Engineer: What is the target?

Analyst: An MmcQ-like protein from Pedobacter, possibly just one domain of it. The binder is a nanobody that sits against a helical surface.

Engineer: These are the starting sequences, each numbered sequentially, with no antibody numbering scheme.

Target: MITAAWIESVCLDFEGVTEHPHFDKKAFKFKNRIFATLDFERGKLSIKLSEIDQSVFCDFQPEKIYRANGAWGKQGWTIFAFNTLKSAMLIDALTLGYVMISQNKNKLS

Binder: QVQLVESGGGLVQAGGSLRLSCAASGSLSSYYFLGWYRQAPGKQRELVAAIFLSTPTNYADSVKGRFTLSRDNAKNTVYLQMNSLKPEDTAVYYCNVAGGARYWGQGTQVTVSS

Co-folded model of the target and the binder:
């Protein structure tokens, strides 16, 4: 059984991640950049993924994992209808989203 | 930059079995997704079975209980054991891995006669 507390604990175990509660959602940020949002009431977890990672997850369970509408989907935002997904898959997805947002990809090192 | 080579396809009567192999030119442990897809004539390619990181293997509903995906990391090989084959399983079967990029094999033909 996937709970809000469990999702929060997975996200907050990533180094540098903070939680920002909203009226009906929670956002998870790394250095002021959101990589995941939780709409627990509707059973949706939105995660920003690379194009390749997004395609793999959407292939895997297309009825439960899909691109967000419009430009959000093109930017990598991917909706997980998590009530019937396995917890290990959510850990994998959150980890990939965290790796993407936490890497220094702004060039010029 | 992995090369994937599928083998083990062929012609088999309905009810029969085949074991497909996908040999990789490099370590499979570098990839978080290992899967088998199939494409029947005139149809879109579909995922049949996959390992996602360390999660339990996922199967398409049409093959559950009949197909088993396994891997041997020491041999850099992924297998698909196909039992109780049906004419509807006739397709070209493709191996795919993903991790930073997606890589495909050339495919192996499976034909199931009634």

What does the site look like?

Analyst: It mixes the target's hydrophobic Ile52, Val56, Phe57, Phe60 and Leu96 with its acidic Asp53, Asp59 and Asp92. All three of the binder's CDR loops touch it, as do framework residues Tyr37 and Leu47. Every structure and outcome here is computed, and none has been tested by experiment. Each variant is compared with the parent, the best design so far.

Engineer: What does Ala98 to Trp do, in the binder's CDR3?

Analyst: The variant comes out far behind in the prediction. Ala98 only grazes the target's Val56, and with Trp the binder cannot be placed reliably. There may be no room for so large a ring.

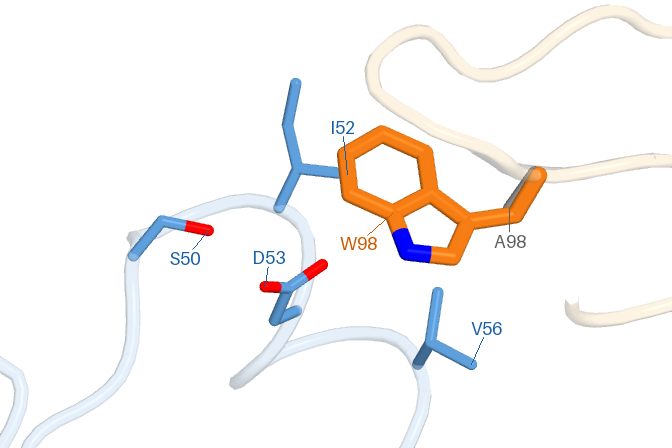
Ala98 to Trp, laid onto the parent's pose near target Ile52, Asp53 and Val56, with the old side chain gray, the new one orange and the target's residues blue. The close-ups each come from a single predicted structure, whose polar contacts are dashed; the text goes by what most predictions agree on, which may be fewer bonds.

Engineer: And Phe33 to Tyr, in CDR1?

Analyst: Predicted binding is about the same. Either ring rests against the target's Val56, so the added hydroxyl seems tolerated without contributing anything. The parent keeps Phe.

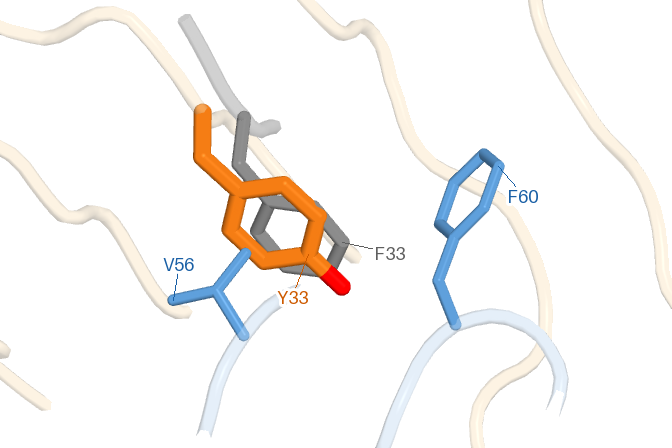
Phe33 to Tyr, with target Val56 and Phe60.

Engineer: What about Thr55 to Val in CDR2, together with Ala98 to Gly?

Analyst: This is expected to be a much weaker binder. In the parent, Thr55 brushes the target's Met89 and Asp92, and Ala98 brushes its Val56. The variant has no dependable pose, and such light contacts do not reveal which edit is responsible.

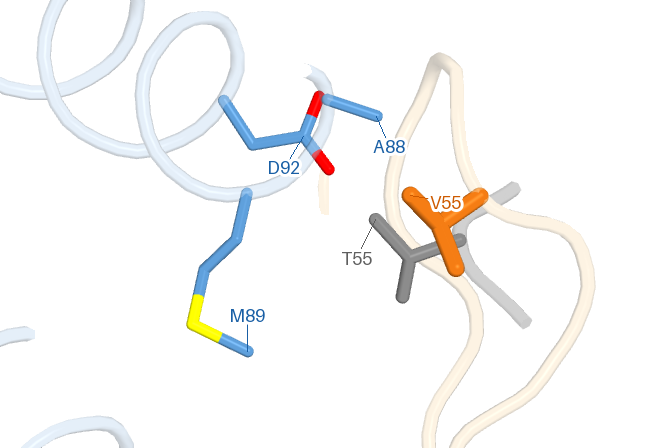
Thr55 to Val, with target Ala88, Met89 and Asp92.

Engineer: How does Arg102 to Tyr fare, in CDR3?

Analyst: It comes out behind in the prediction, with its placement uncertain. Arg102 lies along the target's Ile52 and Val56 and forms a salt bridge with its Asp59. Tyr could supply packing but has no positive charge, which plausibly explains the loss.

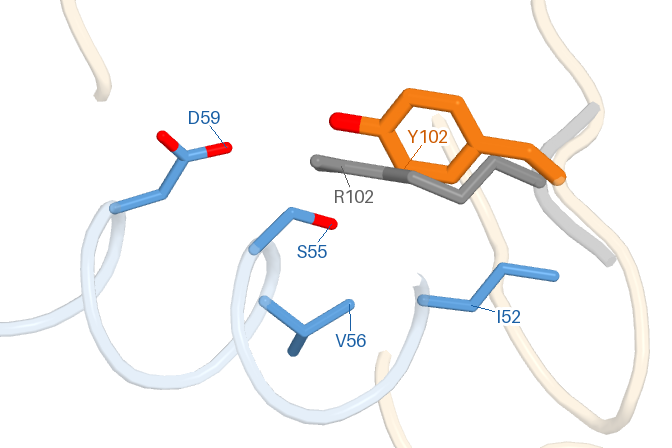
Arg102 to Tyr, laid onto the parent's pose near target Ile52, Val56 and Asp59.

Engineer: What happens with Thr55 to Lys?

Analyst: The prediction is level with the parent's. Thr55 only skims the target's Met89 and Asp92, and Lys finds no lasting partner despite the nearby acid. The edit is not kept.

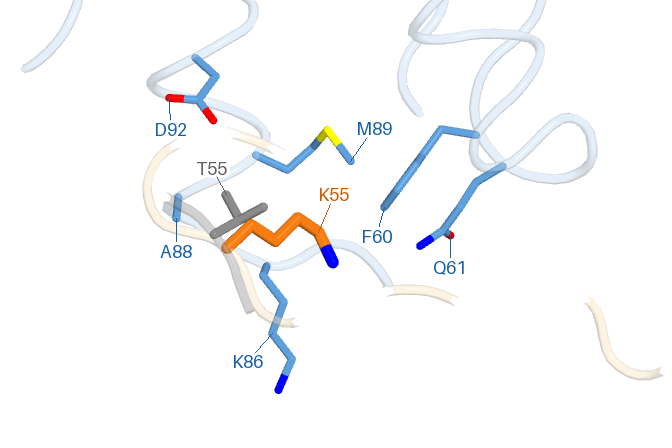
Thr55 to Lys, with target Ala88, Met89 and Asp92.

Engineer: Take Tyr32 to Leu with Phe33 to Tyr, both in CDR1.

Analyst: A weaker binder is expected. Tyr32 hydrogen-bonds to the target's Asp53 and leans on its Val56 and Leu96, whereas this variant has no clear pose. Since Tyr33 alone is neutral, suspicion falls on Leu32, whose side chain cannot form that bond.

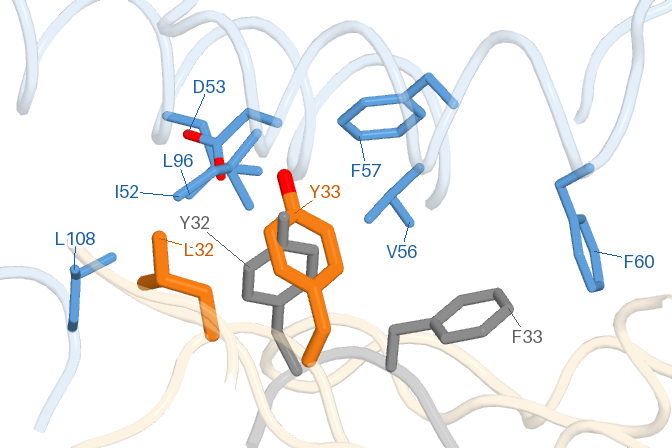
Tyr32 to Leu and Phe33 to Tyr, with target Asp53, Val56, Phe60 and Leu96.

Engineer: And Tyr32 to Lys with Thr55 to Asn?

Analyst: This pair roughly ties with the parent in the prediction. Lys32 replaces the hydrogen bond to the target's Asp53 with a salt bridge and still touches its Leu96, while Asn55 makes no consistent contact. The binder's Ser54 gains a backbone hydrogen bond to target Asp92, but its Asn58 loses one to the backbone of target Phe60. These changes may cancel, and the parent stays.

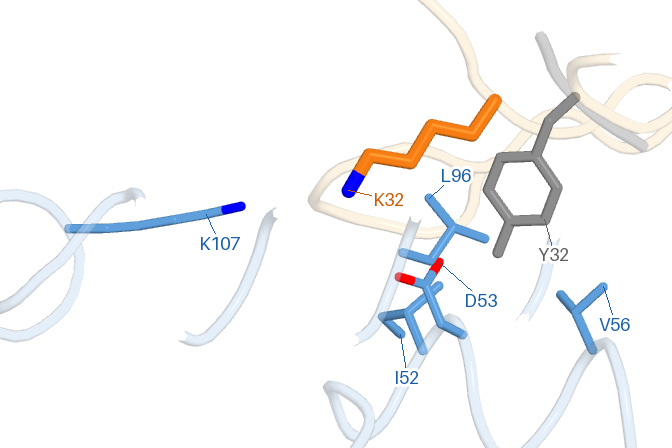
Tyr32 to Lys, with target Asp53, Val56 and Leu96.

Engineer: What about Phe52 to His in CDR2, plus Arg102 to Lys?

Analyst: The prediction puts it far behind, without a trustworthy pose. Phe52 covers the target's Val56, Phe57 and Phe60, a greasy patch that probably suits polar His poorly. Lys102 keeps the charge but may not reproduce Arg's hold on the target's Asp59. Either edit could be at fault.

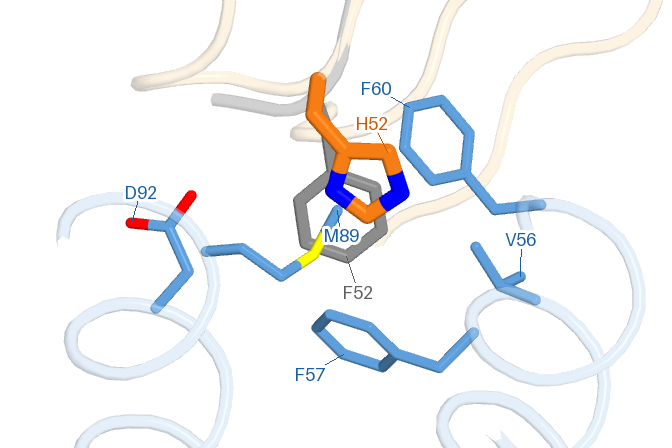
Phe52 to His, with target Val56, Phe57 and Phe60.

Engineer: Suppose Tyr32 to Phe comes with Leu53 to Val, in CDR2.

Analyst: That is expected to be a weaker binder, and its position is unresolved. Phe32 lacks the hydroxyl that bonds to the target's Asp53, and the shorter Val53 may not reach the target's Asp92 as Leu does. Their effects cannot be separated.

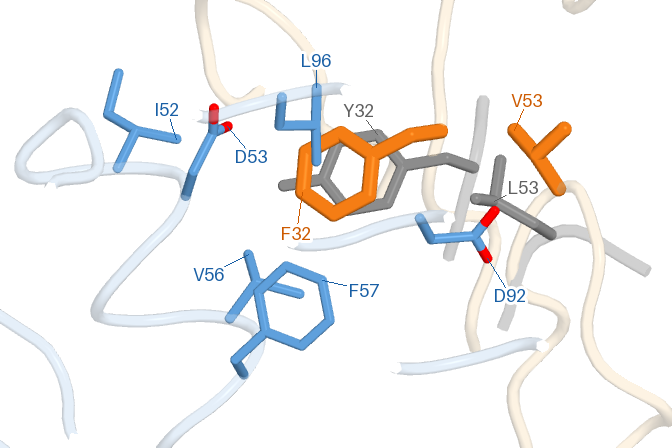
Tyr32 to Phe and Leu53 to Val, with target Asp53, Asp92 and Leu96.

Engineer: What does Pro56 to Arg do, in CDR2?

Analyst: It leaves predicted binding essentially unchanged. Pro56 touches the target's Lys86, while Arg meets its Ala88 and forms a salt bridge with its Asp92. The binder's Asn58 loses its bond to the target's Phe60 backbone, possibly offsetting that gain. Pro stays.

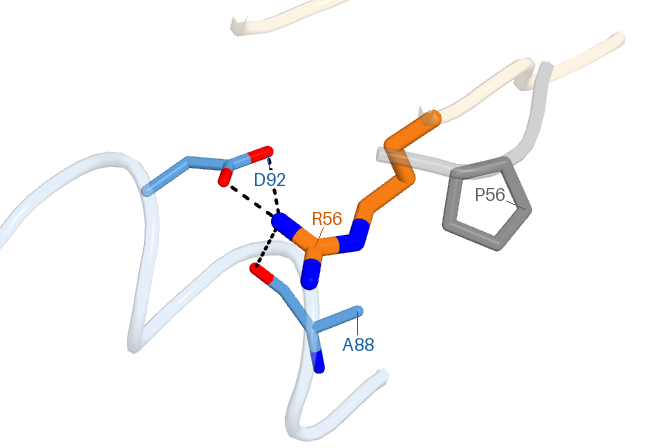
Pro56 to Arg, with the old binder laid onto the new pose near target Ala88 and Asp92.

Engineer: And Ala98 to Gly by itself?

Analyst: It comes out behind in the prediction, with no settled pose. The slight contact with the target's Val56 hardly explains that, though Gly may loosen CDR3. With Trp also behind, the position seems to want a small side chain.

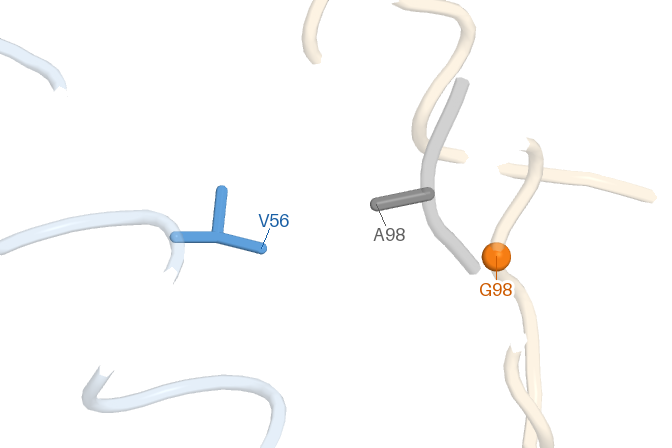
Ala98 to Gly, with target Val56.

Engineer: How about Tyr32 to Ile with Ala101 to Thr, in CDR3?

Analyst: The variant is expected to be a weaker binder and cannot be positioned with confidence. Ile32 offers the target's Asp53 no polar partner, while Ala101 only grazes the target's Ile52 in the parent. The first edit is the likelier cause, but it is not isolated.

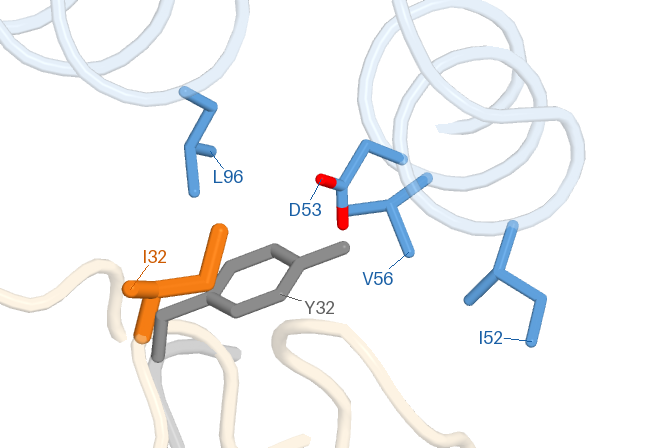
Tyr32 to Ile, with target Asp53, Val56 and Leu96.

Engineer: What about Tyr32 to Leu alone?

Analyst: In the prediction it falls behind, again with an uncertain pose, so this edit is costly even without Tyr33. Leu could suit the target's Val56 and Leu96, which suggests that the missing bond to its Asp53 matters.

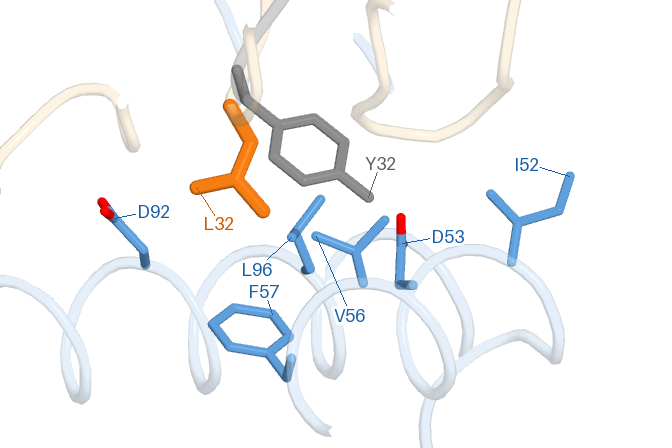
Tyr32 to Leu, with target Asp53, Val56 and Leu96.

Engineer: And Phe33 to Asn?

Analyst: Expect a weaker binder. The ring that lies against the target's Val56 is gone, and no reliable pose emerges. Because Tyr is tolerated here, a large aromatic surface seems to be what counts.

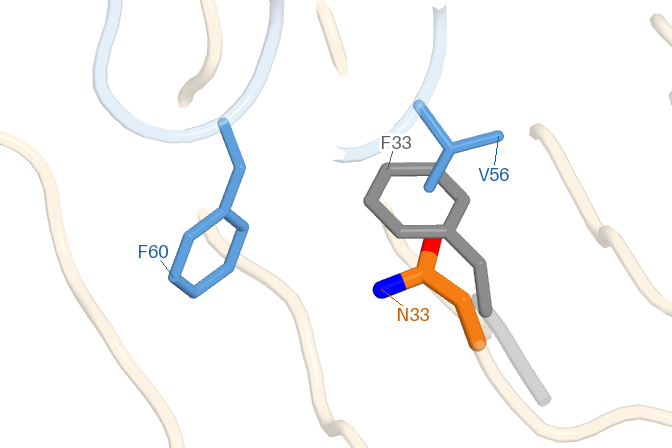
Phe33 to Asn, with target Val56 and Phe60.

Engineer: What comes of Asn58 to Val in CDR2, with Gly100 to Thr in CDR3?

Analyst: This variant comes out far ahead in the prediction and becomes the parent. Val58 gives up the hydrogen bond to the target's Phe60 backbone but still nestles against that residue, plausibly a better match for its ring. Thr100, like Gly, only skims the target's Ile52.

Elsewhere, the binder's Ala50 loses contact with target Phe60, its Leu53 reaches target Leu96, and the backbones of its Ser54 and Thr55 bond to target Asp92. CDR2 appears to seat better, though neither edit can take the credit alone.

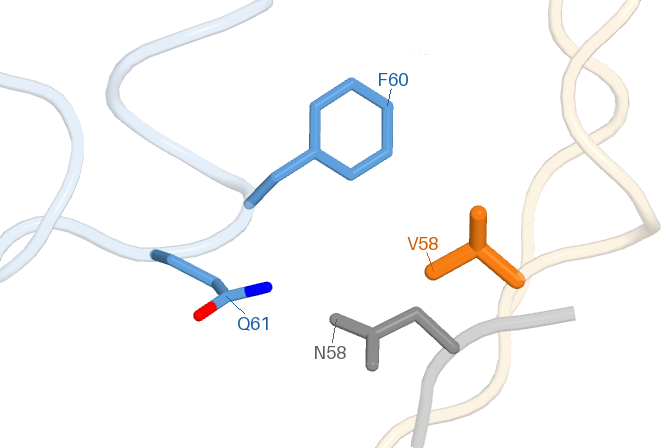
Asn58 to Val, with target Phe60 and Gln61.

Engineer: On that parent, what do Tyr32 to Ile and Leu53 to Arg do?

Analyst: Together they are expected to make a much weaker binder. Ile32 loses the target's Asp53 and lies against its Asp92, Thr95 and Leu96. Arg53 forms a salt bridge with that Asp92 but gives up Leu96. The pose shifts, separating the binder's Phe33 from target Phe60 and its Tyr37 from target Asp59. The new charge pair apparently cannot make up for all this.

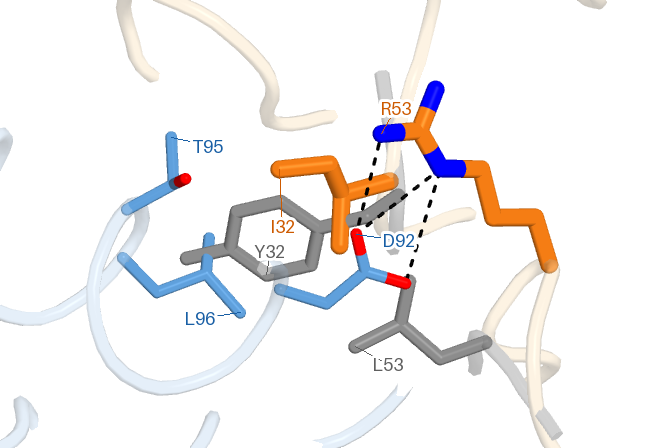
Tyr32 to Ile and Leu53 to Arg, with the old binder laid onto the new pose near target Asp92, Thr95 and Leu96.

Engineer: And Thr57 to Ile, in CDR2?

Analyst: It is expected to be a stronger binder, and it becomes the parent. Neither side chain stays in touch with the target, so the contacts do not explain the gain. An effect on the loop's shape is possible.

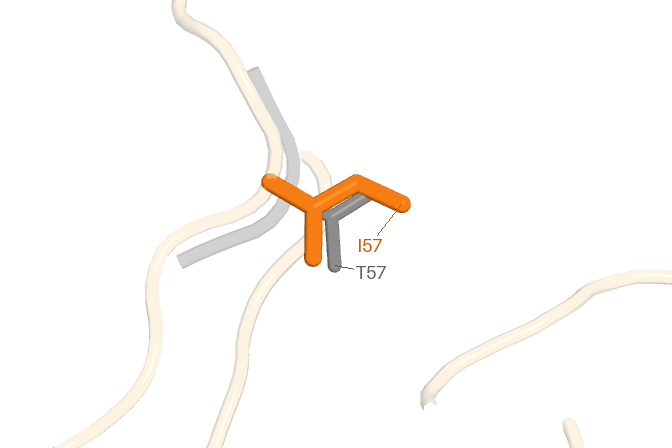
Thr57 to Ile, with no target residue close enough to be drawn.

Engineer: What about Phe52 to Ile with Pro56 to Thr?

Analyst: The pair lands far behind in the prediction. In this parent, Phe52 spans the target's Val56, Phe57, Phe60, Asp92 and Leu96, and Ile retains only Phe57 and Asp92. Where Pro56 grazes the target's Ala88, Thr hydrogen-bonds to its Asp92, but the binder's Ser54 and Thr55 lose bonds to that acid. Reduced packing and an altered loop could both contribute.

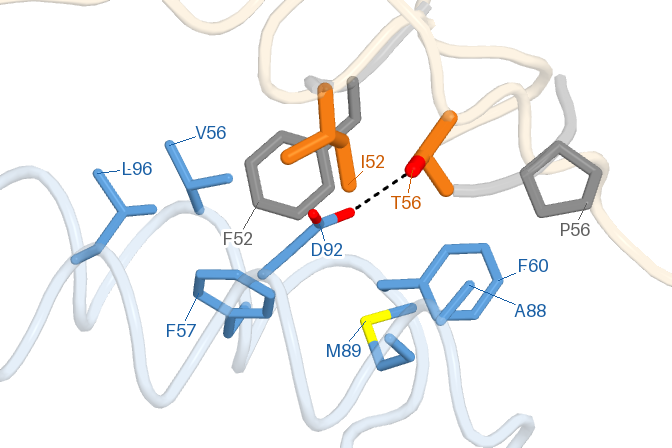
Phe52 to Ile and Pro56 to Thr, with target Val56, Phe57, Phe60, Asp92 and Leu96.

Engineer: And Tyr32 to Lys with Thr100 to Gly?

Analyst: A much weaker binder is expected. Lys32 forms a salt bridge with the target's Asp53 but lacks Tyr's contact with its Leu96, and the binder's Phe52 parts from target Asp92. Gly100 brushes the target's Ile52 just as Thr does. The earlier Lys32 variant is level with its parent, which hints that Thr100 matters, but the backgrounds differ too much to be sure.

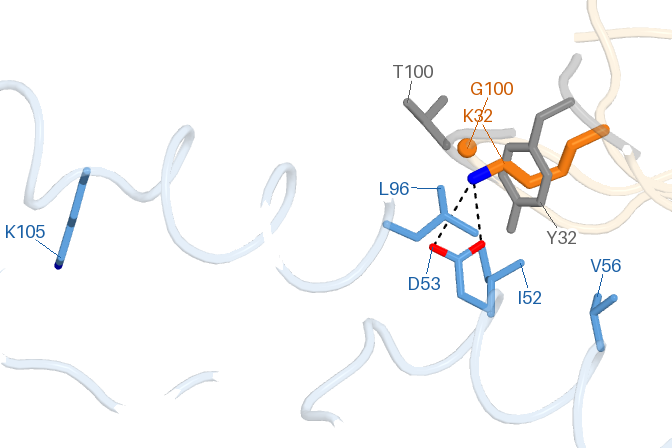
Tyr32 to Lys and Thr100 to Gly, with target Ile52, Asp53 and Leu96.

Engineer: Which design is best overall?

Analyst: The one carrying Thr57 to Ile, Asn58 to Val and Gly100 to Thr. It comes out far ahead of the start in the prediction, with moderate confidence in its modelled interface.

Final binder: QVQLVESGGGLVQAGGSLRLSCAASGSLSSYYFLGWYRQAPGKQRELVAAIFLSTPIVYADSVKGRFTLSRDNAKNTVYLQMNSLKPEDTAVYYCNVAGTARYWGQGTQVTVSS

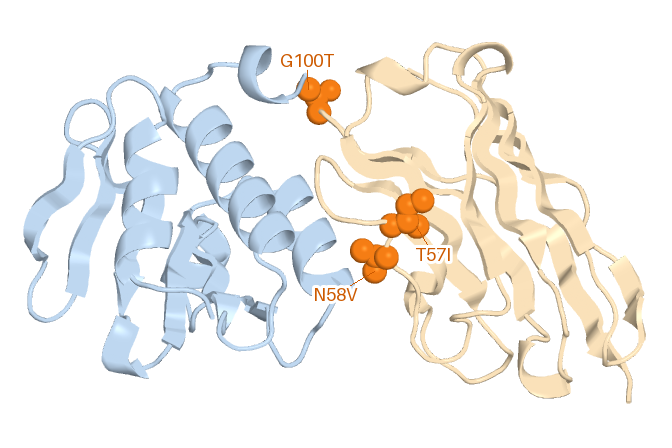
The final complex, with the target pale blue, the binder pale orange and the side chains that differ from the start as orange spheres.

Engineer: So what does this target want from a binder?

Analyst: The predictions favor hydrophobic packing bordered by polar partners for its acids. The binder's Phe52 covers the central patch, and an aromatic ring at its position 33 meets target Val56 and Phe60. Its Leu47 and Val58 also contact target Phe60, and its Leu53 reaches target Leu96.

Among the target's acids, Asp53 pairs with the binder's Tyr32, Asp59 with its Tyr37 and Arg102, and Asp92 with its Ser54 and Thr55. Ile57 and Thr100 are worth keeping, though their roles are unclear and Thr100 is never changed alone.

The predictions disfavor a purely hydrophobic side chain at binder position 32, Asn at 33, Trp or Gly at 98, and Tyr at 102. Both variants that replace Phe52 fall far behind, although each carries a second edit. Added salt bridges bring no predicted gain in these variants, where each comes with other contacts lost.